# Side-chain swaps in a minibinder against a GGDEF domain protein

The target was a diguanylate cyclase (GGDEF) domain-containing protein from Deinococcus reticulitermitis.

Target sequence: MAQVLAGTSRARPRLLIMMDVHRFKTYNDIFGHATGDDVLRGLGRVLRRVLGGEGAYRLGGDEFALLPPTGTRPAHIAAHLEREVRAEAWPPGIGPVRLQAGAVLSTPGLSPHQWLRQADARLYRAKHARQGEDRWDVEFGRGDLGEPDAADEGAGDSGPP

Starting binder sequence: MSERRYDRAELIAAAEEILRNGPSESERNRRDLFAIIADFDEFLEEFPDDPELRRLLRRLRAEMAI

Modelled complex:
């Protein structure tokens, strides 16, 4: 009976991305809250273009959660985000914004809140990576694109490109 | 038989409760809404022929879509 669990064993990994705008407070401080709001509206347009109108969710402030379609590879969505950020018409005096992100692939038994906490932790690491690499545009920080350390969970099918 | 995080009735109840309360700007409430959406996606992947849940999912996403 349930011993085969074919339905549950066929769960495909889903990518969760937590992201924010690099130094967003600075836009508010230098250009005022109206400009900060315009930056967030611009990011919203970018995310709708990349995700097709579904899969991007604002959690509050400048924090966003992305649920790309199942099977989306982290590098592909990162490159798409980068292209759309560069193409967006940002407010006067604002260049293309920079994004910081942490990404996690789902695993069996991982609750949505646990999934959010893991992605949040990866975003935190991306924001605080050593050496002031403070421009992690849409690269999601090195080693943080949903791939655990190789020694641990083994991640499986995120295989090389 | 299988141990899902929520059964169907629990998903509907959670969705109806959060939709009844209307939009919330609290980050905690929005994270809860995201969690419900993710649970709907998981349930519908296993049981895809459920027009009621799909309609409810569309309403949930509309509360949170950018």
């Amino acid at each position: 009976m349930a011993q085969v669990l074919a339905g549950t064993s066929r769960a495909r990994p889903r990518l969760l991305i937590m992201m924010d705008v690099h130094r967003f407070k600075t836009y508010n401080d230098i250009f005022g809250h109206a400009t900060g709001d315009d930056v967030l509206r611009g990011l919203g347009r970018v995310l709708r273009r990349v995700l097709g109108g579904e899969g991007a969710y604002r959690l509050g402030g400048d924090e966003f959660a992305l649920l790309p379609p199942t099977g989306t590879r982290p590098a592909h969505i990162a490159a798409h985000l980068e292209r759309e950020v560069r193409a967006e018409a940002w407010p006067p005096g604002i260049g293309p914004v920079r994004l910081q992100a942490g990404a996690v692939l789902s695993t069996p038994g991982l609750s949505p809140h646990q999934w959010l906490r893991q992605a949040d932790a990866r975003l935190y690491r991306a924001k605080h990576a050593r050496q002031g690499e403070d421009r992690w545009d849409v690269e999601f920080g090195r080693g943080d694109l949903g791939e655990p350390d190789a020694a641990d969970e083994g991640a499986g099918d995120s295989g090389p490109p | 038989m299988s141990e899902r995080r929520y059964d169907r009735a629990e998903l509907i109840a959670a969705a109806e409760e959060i939709l009844r309360n209307g939009p919330s700007e609290s980050e905690r409430n929005r994270r809860d809404l995201f969690a419900i959406i993710a649970d709907f996606d998981e349930f519908l992947e296993e049981f895809p022929d459920d027009p009621e849940l799909r309609r409810l999912l569309r309403r949930l996403r509309a509360e949170m879509a950018i």

All structures and binding outcomes here were predicted by a computer model, and none was measured.

## Asp32→Ser

In terms of binding the target, Asp32→Ser was predicted to make the binder inferior to the starting design, which remained the incumbent (the best design so far). Asp32, in the binder's second helix, had hydrogen-bonded to target His113. Serine is shorter and uncharged and may have been unable to keep that bond, but the model could not place the variant reliably.

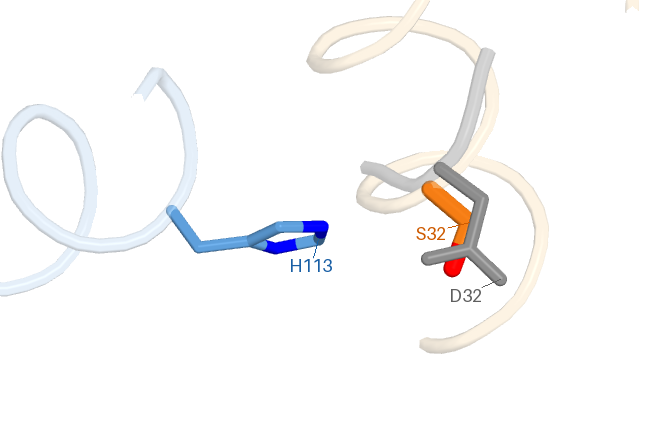
Asp32→Ser beside target His113, with the old side chain gray, the new one orange and the target's residues blue. Each close-up shows one of several predicted models, with close polar atoms joined by dashes; the text goes by what most predictions agree on, which may be fewer bonds.

## Ile66→Leu

With Ile66→Leu in place, predicted binding was about the same as for the incumbent. Ile66, the binder's last residue, had rested against target Gly44, Leu47, Ala56, Tyr57 and Arg58, with its backbone hydrogen-bonded to Arg48. Leucine gave up Gly44 and Arg48 but reached target Phe64, while binder Glu27 lost touch with target Leu59. The equally sized side chain apparently traded contacts evenly, and it was not kept.

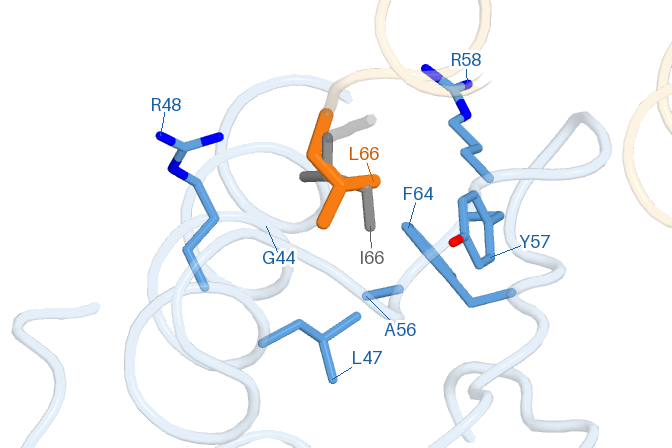
Ile66→Leu among target Gly44, Leu47, Arg48, Ala56, Tyr57, Arg58 and Phe64.

## Met1→Val and Ile37→Val

From what the model said, Met1→Val with Ile37→Val likely diminished binding greatly. Binder Met1 had made no lasting contact with the target, whereas Ile37 in helix 2 had leaned on target Tyr57. Removing a methyl group beside that ring seemed the likelier cause, but the swaps were not tried separately and no dependable bound structure emerged. Both were dropped.

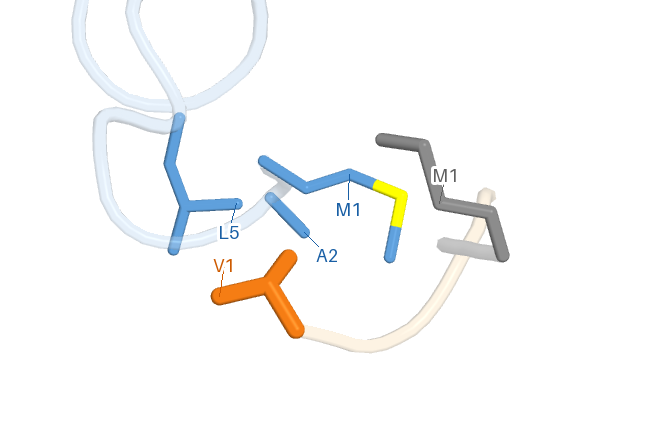
Met1→Val, with the variant laid onto the earlier design's pose, near target Met1, Ala2 and Leu5.

## Phe34→Val

With the incumbent as the baseline, Phe34→Val sharply lowered predicted affinity. From helix 2, Phe34 had reached into a hydrophobic patch formed by target Leu16, Tyr57, Ala65, Leu67 and Leu116. The variant's position on the target was uncertain, but valine was probably too small to span the surface that the aromatic ring had covered. Phenylalanine stayed.

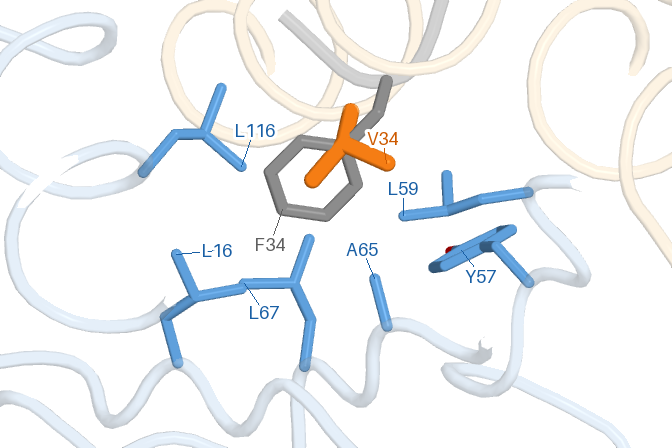
Phe34→Val among target Leu16, Tyr57, Leu59, Ala65, Leu67 and Leu116.

## Arg30→Asp

Once Arg30→Asp was made, binding was expected to be far poorer than the incumbent's. Arg30 in helix 2 had hydrogen-bonded to the backbone of target Arg58 and lain against Leu59. Aspartate has neither arginine's reach nor its hydrogen-bond donors, which could explain why the model found no convincing fit. The swap was discarded.

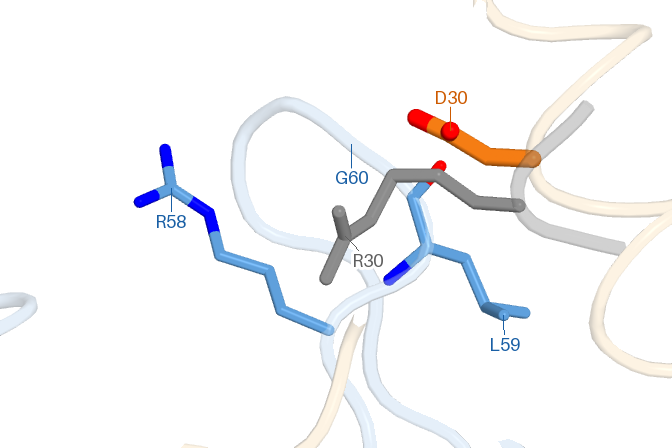
Arg30→Asp beside target Arg58, Leu59 and Gly60.

## Arg5→Leu

For binding the target, Arg5→Leu made the binder inferior to the incumbent in the model. Arg5, in a loop near the binder's N-terminus, had touched target Ser111. Leucine may have suited that polar neighbour less well, although so modest a contact explained little and the variant could not be placed with confidence. Arginine was retained.

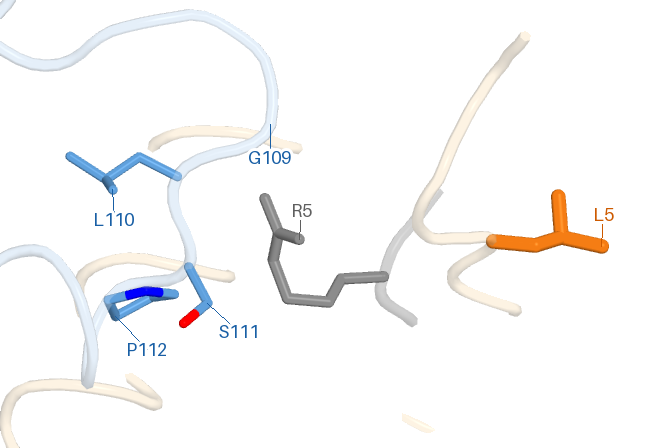
Arg5→Leu, with the variant laid onto the earlier design's pose, near target Gly109, Leu110, Ser111 and Pro112.

## Ile66→Val

With Ile66→Val in place, computed binding was stronger than for the incumbent. Valine sat against target Gly44, Ala56, Tyr57 and Phe64, and a main-chain hydrogen bond with Ala56 replaced the earlier bond to Arg48. Binder Arg61 and Ala65 also settled onto target Tyr57.

The smaller side chain presumably let the tail lie closer to the target's strand than isoleucine or leucine had. That seemed to outweigh its lost contacts with target Leu47 and Arg58, along with the loss of binder Glu27's contact with target Leu59 and binder Asp41's salt bridge to target Arg14. This variant became the incumbent.

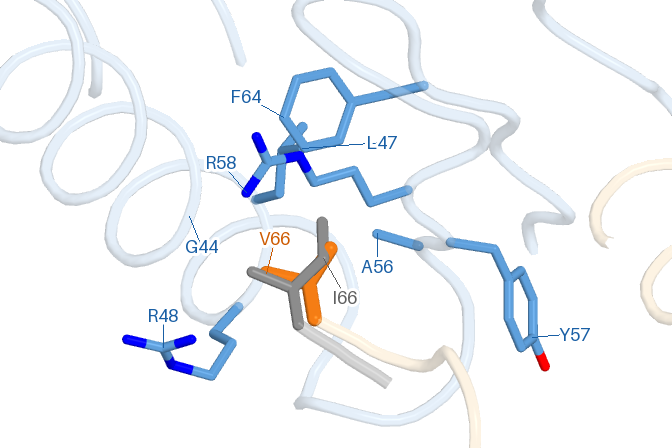
Ile66→Val among target Gly44, Leu47, Arg48, Ala56, Tyr57, Arg58 and Phe64.

## Glu45→Arg and Met64→Val

According to the model, Glu45→Arg with Met64→Val likely had no net effect on binding. Glu45 in helix 2 had hydrogen-bonded to target Thr70, whereas arginine lay against target Arg14, bringing like charges together. In helix 3, valine preserved methionine's contact with target Tyr57 and its main-chain bond with Arg58. The swaps may have been individually neutral or may have cancelled, and neither was kept.

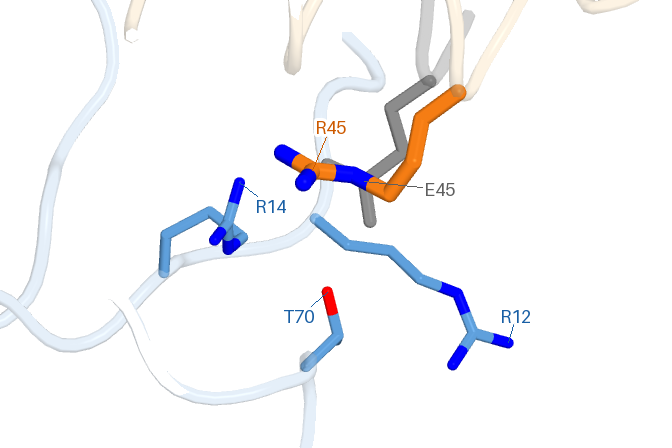
Glu45→Arg near target Arg12, Arg14 and Thr70.

## Arg31→Tyr and Glu45→Ala

Relative to the incumbent, Arg31→Tyr with Glu45→Ala lowered modelled affinity by a wide margin. Arg31 in helix 2 had formed salt bridges with target Glu63 and Asp120 and touched Leu116. Tyrosine has no positive charge to offer those acids, and alanine cannot make Glu45's side-chain bond to target Thr70. Either loss could have contributed, as no trustworthy complex was obtained. The incumbent stood.

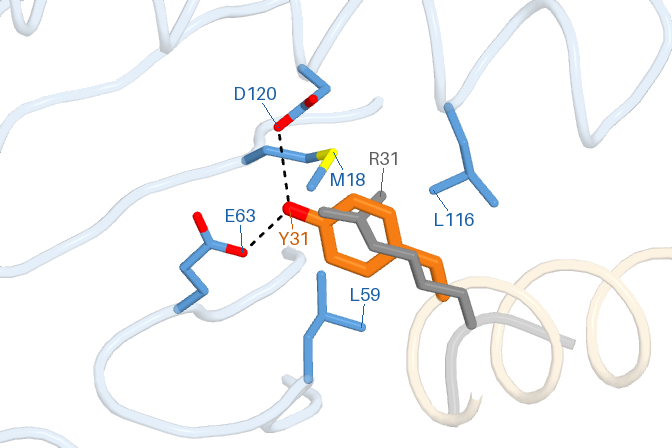
Arg31→Tyr among target Met18, Leu59, Glu63, Leu116 and Asp120.

## Arg31→Gly and Glu46→Thr

When Arg31→Gly and Glu46→Thr were made, binding was predicted to be much poorer. Glycine removed the side chain that had bridged target Glu63 and Asp120, and it also tends to loosen helices. Glu46, further along helix 2, had no consistent target partner. The variant had no well-defined bound position and was dropped. Since the previous variant had also lacked Arg31, that loss was the likeliest common cause.

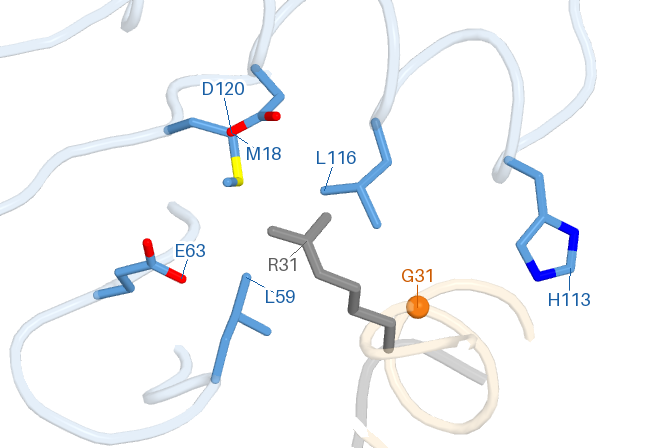
Arg31→Gly among target Met18, Leu59, Glu63, His113, Leu116 and Asp120.

## Met64→Ile and Ala65→Glu

In terms of predicted binding, Met64→Ile with Ala65→Glu made the binder superior to the incumbent. Isoleucine maintained the contact with target Tyr57 and the main-chain bond with Arg58. In the binder's tail, Ala65 had touched only Tyr57; glutamate also reached target Glu54 and hydrogen-bonded to the backbone of Gly55. Binder Val66 gained contact with target Arg58. The tail thus appeared better anchored, though neither swap could be credited alone. Both were carried forward.

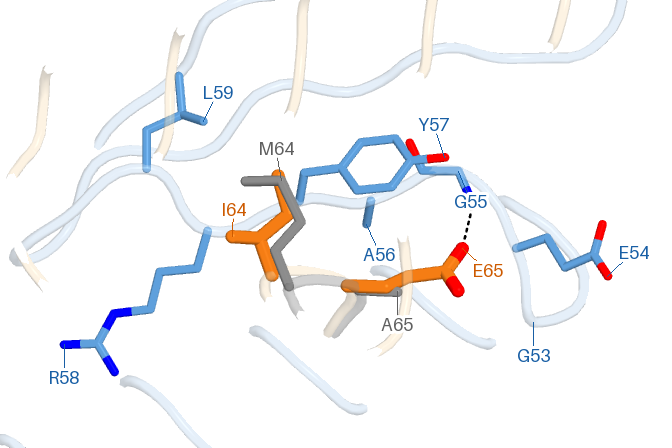
Met64→Ile and Ala65→Glu along the target segment from Gly53 to Leu59.

## Arg30→Met and Glu45→Tyr

With Arg30→Met and Glu45→Tyr in place, modelled binding was weaker than for the new incumbent. Methionine still lay against target Leu59 but lost the hydrogen bond to the Arg58 backbone. Binder position 45 only grazed the target around Arg12 and Thr70, before and after. Taken with the aspartate variant, this suggested that position 30 needed a hydrogen-bond donor as well as length. Neither swap was adopted.

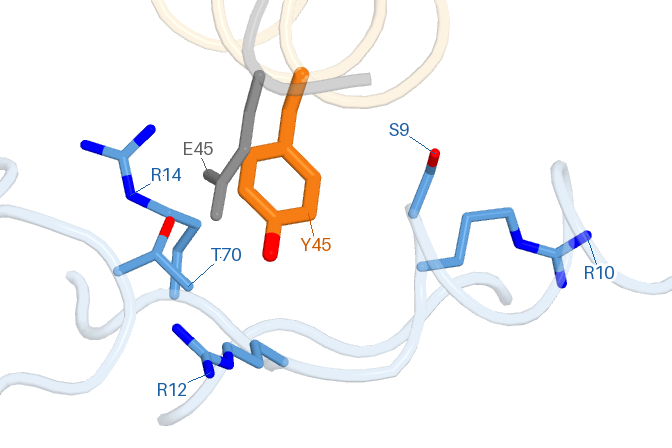
Glu45→Tyr near target Ser9, Arg10, Arg12, Arg14 and Thr70.

## Arg61→Tyr and Glu65→His

By the model's account, Arg61→Tyr with Glu65→His likely diminished binding severely. Arg61 in helix 3 had formed a salt bridge with target Glu54 and a hydrogen bond with Tyr57, while binder Glu65 had bonded to the backbone of target Gly55. Rigid rings in place of these flexible, charged side chains may have disrupted that network, but the bound structure was too uncertain to tell. Both swaps were dropped.

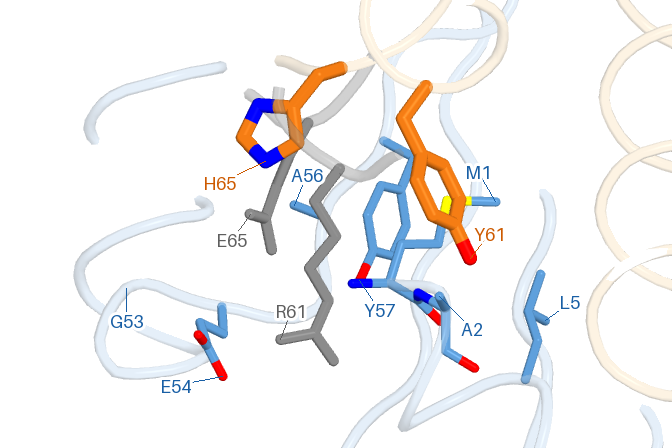
Arg61→Tyr and Glu65→His with target residues including Gly53, Glu54, Ala56 and Tyr57.

## Glu27→Thr and Ala38→Leu

Against the incumbent baseline, Glu27→Thr with Ala38→Leu raised predicted affinity. Both positions lay in helix 2. Glu27 had held a negative charge close to target Glu63, whereas neutral threonine only brushed that area. Ala38 had touched just target Pro112, and leucine extended to Leu67 and Trp115 as well.

Elsewhere, binder Phe34 gained target Leu59 and binder Glu42 gained Pro112, while binder Arg31 and Ala35 lost target Leu116 and Pro112, respectively. Reduced repulsion, fuller hydrophobic packing or both could have produced the gain. The variant became the incumbent.

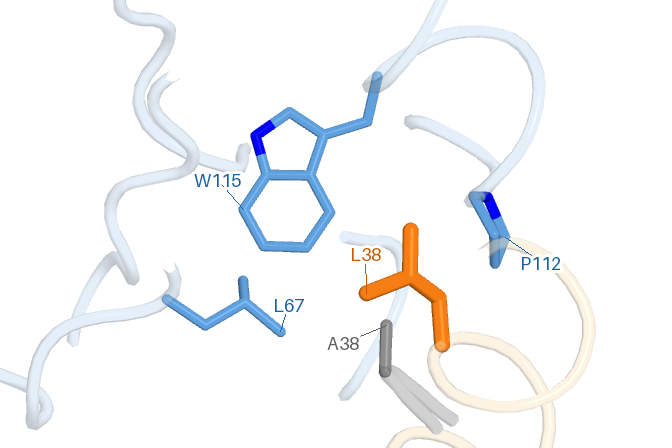
Ala38→Leu beside target Leu67, Pro112 and Trp115.

## Glu42→Asp and Glu65→Gln

After Glu42→Asp and Glu65→Gln were made, binding was expected to be comparable to the incumbent's. Asp42 in helix 2 kept contact with target Pro112 and added Thr8, although binder Leu38 and Asp39 lost Pro112. Gln65 stayed on target Tyr57 and hydrogen-bonded to the backbone of Gly53 instead of Gly55. A negative charge at binder position 65 therefore seemed dispensable. The incumbent was unchanged.

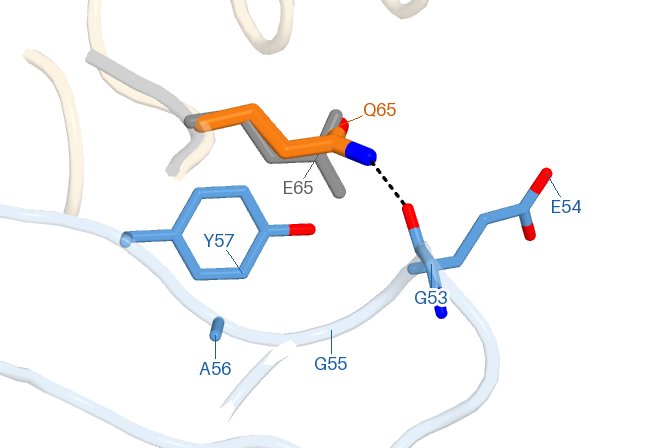
Glu65→Gln along the target segment from Gly53 to Tyr57.

## Leu38→Met

As to binding the target, Leu38→Met was computed to leave the binder inferior to the incumbent. Methionine retained leucine's contacts with target Leu67, Pro112 and Trp115 and even added Leu116, so the contacts did not explain the decline. Possibly its flexible chain fitted the patch less snugly than branched leucine, which was kept.

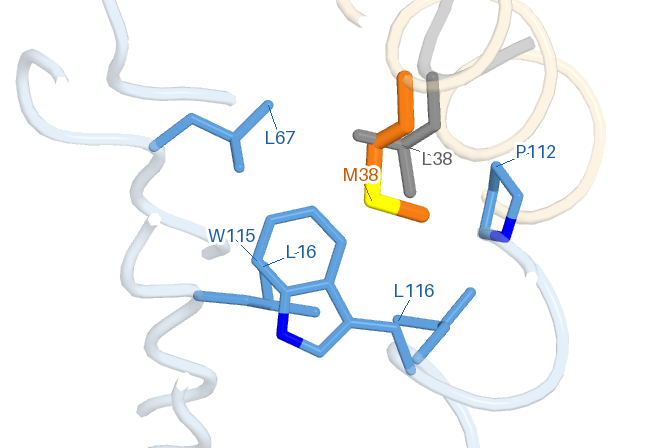
Leu38→Met among target Leu16, Leu67, Pro112, Trp115 and Leu116.

## Leu38→Lys and Glu42→Asp

With Leu38→Lys and Glu42→Asp in place, predicted binding was weaker than for the incumbent. Lysine touched target Pro112 and Trp115 but lost Leu67, and Asp42 had no stable partner. Binder Arg31 and Asp32 regained target Leu116 and His113, respectively, but binder Asp41 lost a salt bridge to target Arg14, and binder Arg61 no longer rested on target Tyr57. Since Glu42→Asp had been tolerated in another pairing, a charge on the hydrophobic patch was the likelier problem. Neither swap was retained.

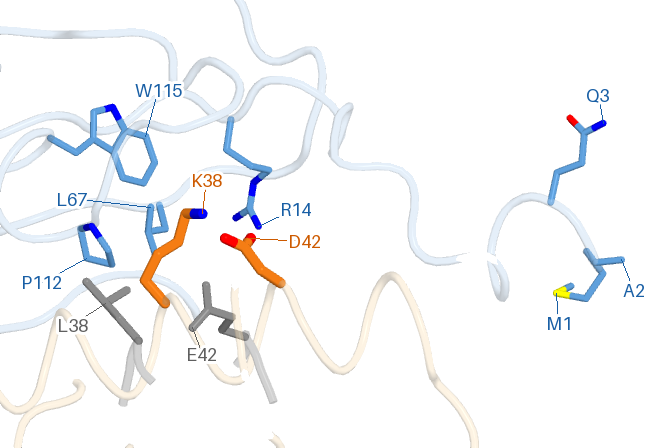
Leu38→Lys and Glu42→Asp with target residues including Arg14, Leu67, Pro112 and Trp115.

## Ile64→Gln

The model indicated that Ile64→Gln likely diminished binding. Glutamine kept the contact with target Tyr57 and the main-chain bond with Arg58. However, binder Arg30 lost its bond to the backbone of that same Arg58, and binder Arg31 came off target Leu59. A nonpolar residue at position 64, whether methionine, valine or isoleucine, may have helped support these neighbouring contacts. Isoleucine stayed.

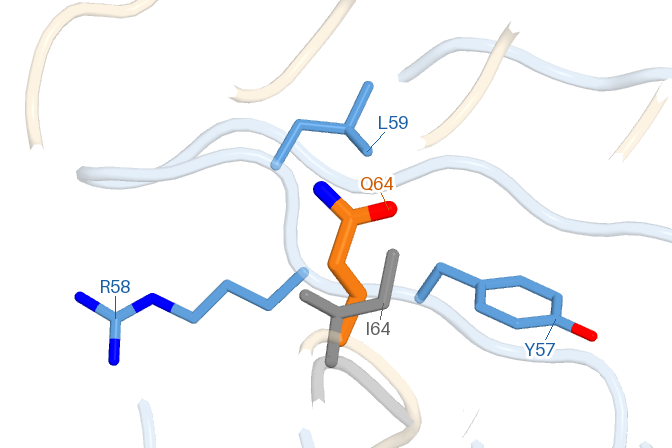
Ile64→Gln beside target Tyr57, Arg58 and Leu59.

## The resulting design

The best design overall carried Glu27→Thr, Ala38→Leu, Met64→Ile, Ala65→Glu and Ile66→Val. It was predicted to bind far better than the starting design, and its interface was modelled with confidence.

Final binder sequence: MSERRYDRAELIAAAEEILRNGPSESTRNRRDLFAIILDFDEFLEEFPDDPELRRLLRRLRAEIEV

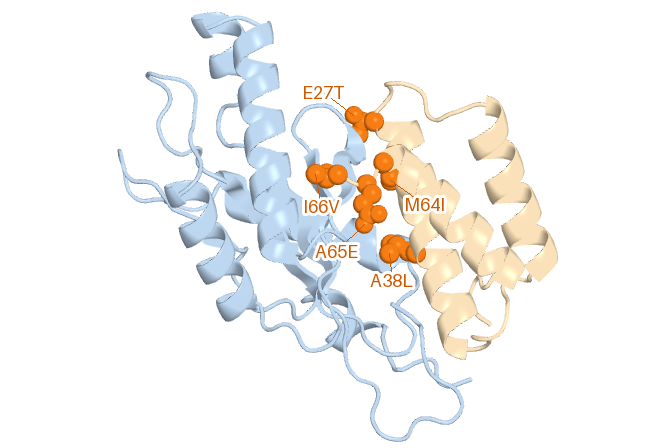
The whole final complex, with the target pale blue, the binder pale orange and the side chains that differ from the start as orange spheres.

## What the target wanted from a binder

On helix 2, the predictions favored a hydrophobic face: a large aromatic at position 34, isoleucine at 37 against target Tyr57, and leucine at 38 against target Leu67, Pro112 and Trp115. Beside it they favored arginine at 30, to bond to the target backbone, and at 31, to pair with target Glu63 and Asp120. A neutral residue at 27 may also have helped.

At the binder's C-terminal end, they favored a close fit along the target strand around Tyr57. This came with arginine at 61, a nonpolar residue at 64, glutamate or glutamine at 65 and a compact valine at 66, with positions 64 and 66 supplying main-chain hydrogen bonds.

The predictions argued against shrinking binder Phe34, giving up Arg5, Arg30 or Asp32, and placing methionine at 38 or glutamine at 64. Less certainly, because the swaps came in pairs, they also argued against replacing Arg31, trimming Ile37, putting a charge at 38 and introducing rings at 61 and 65.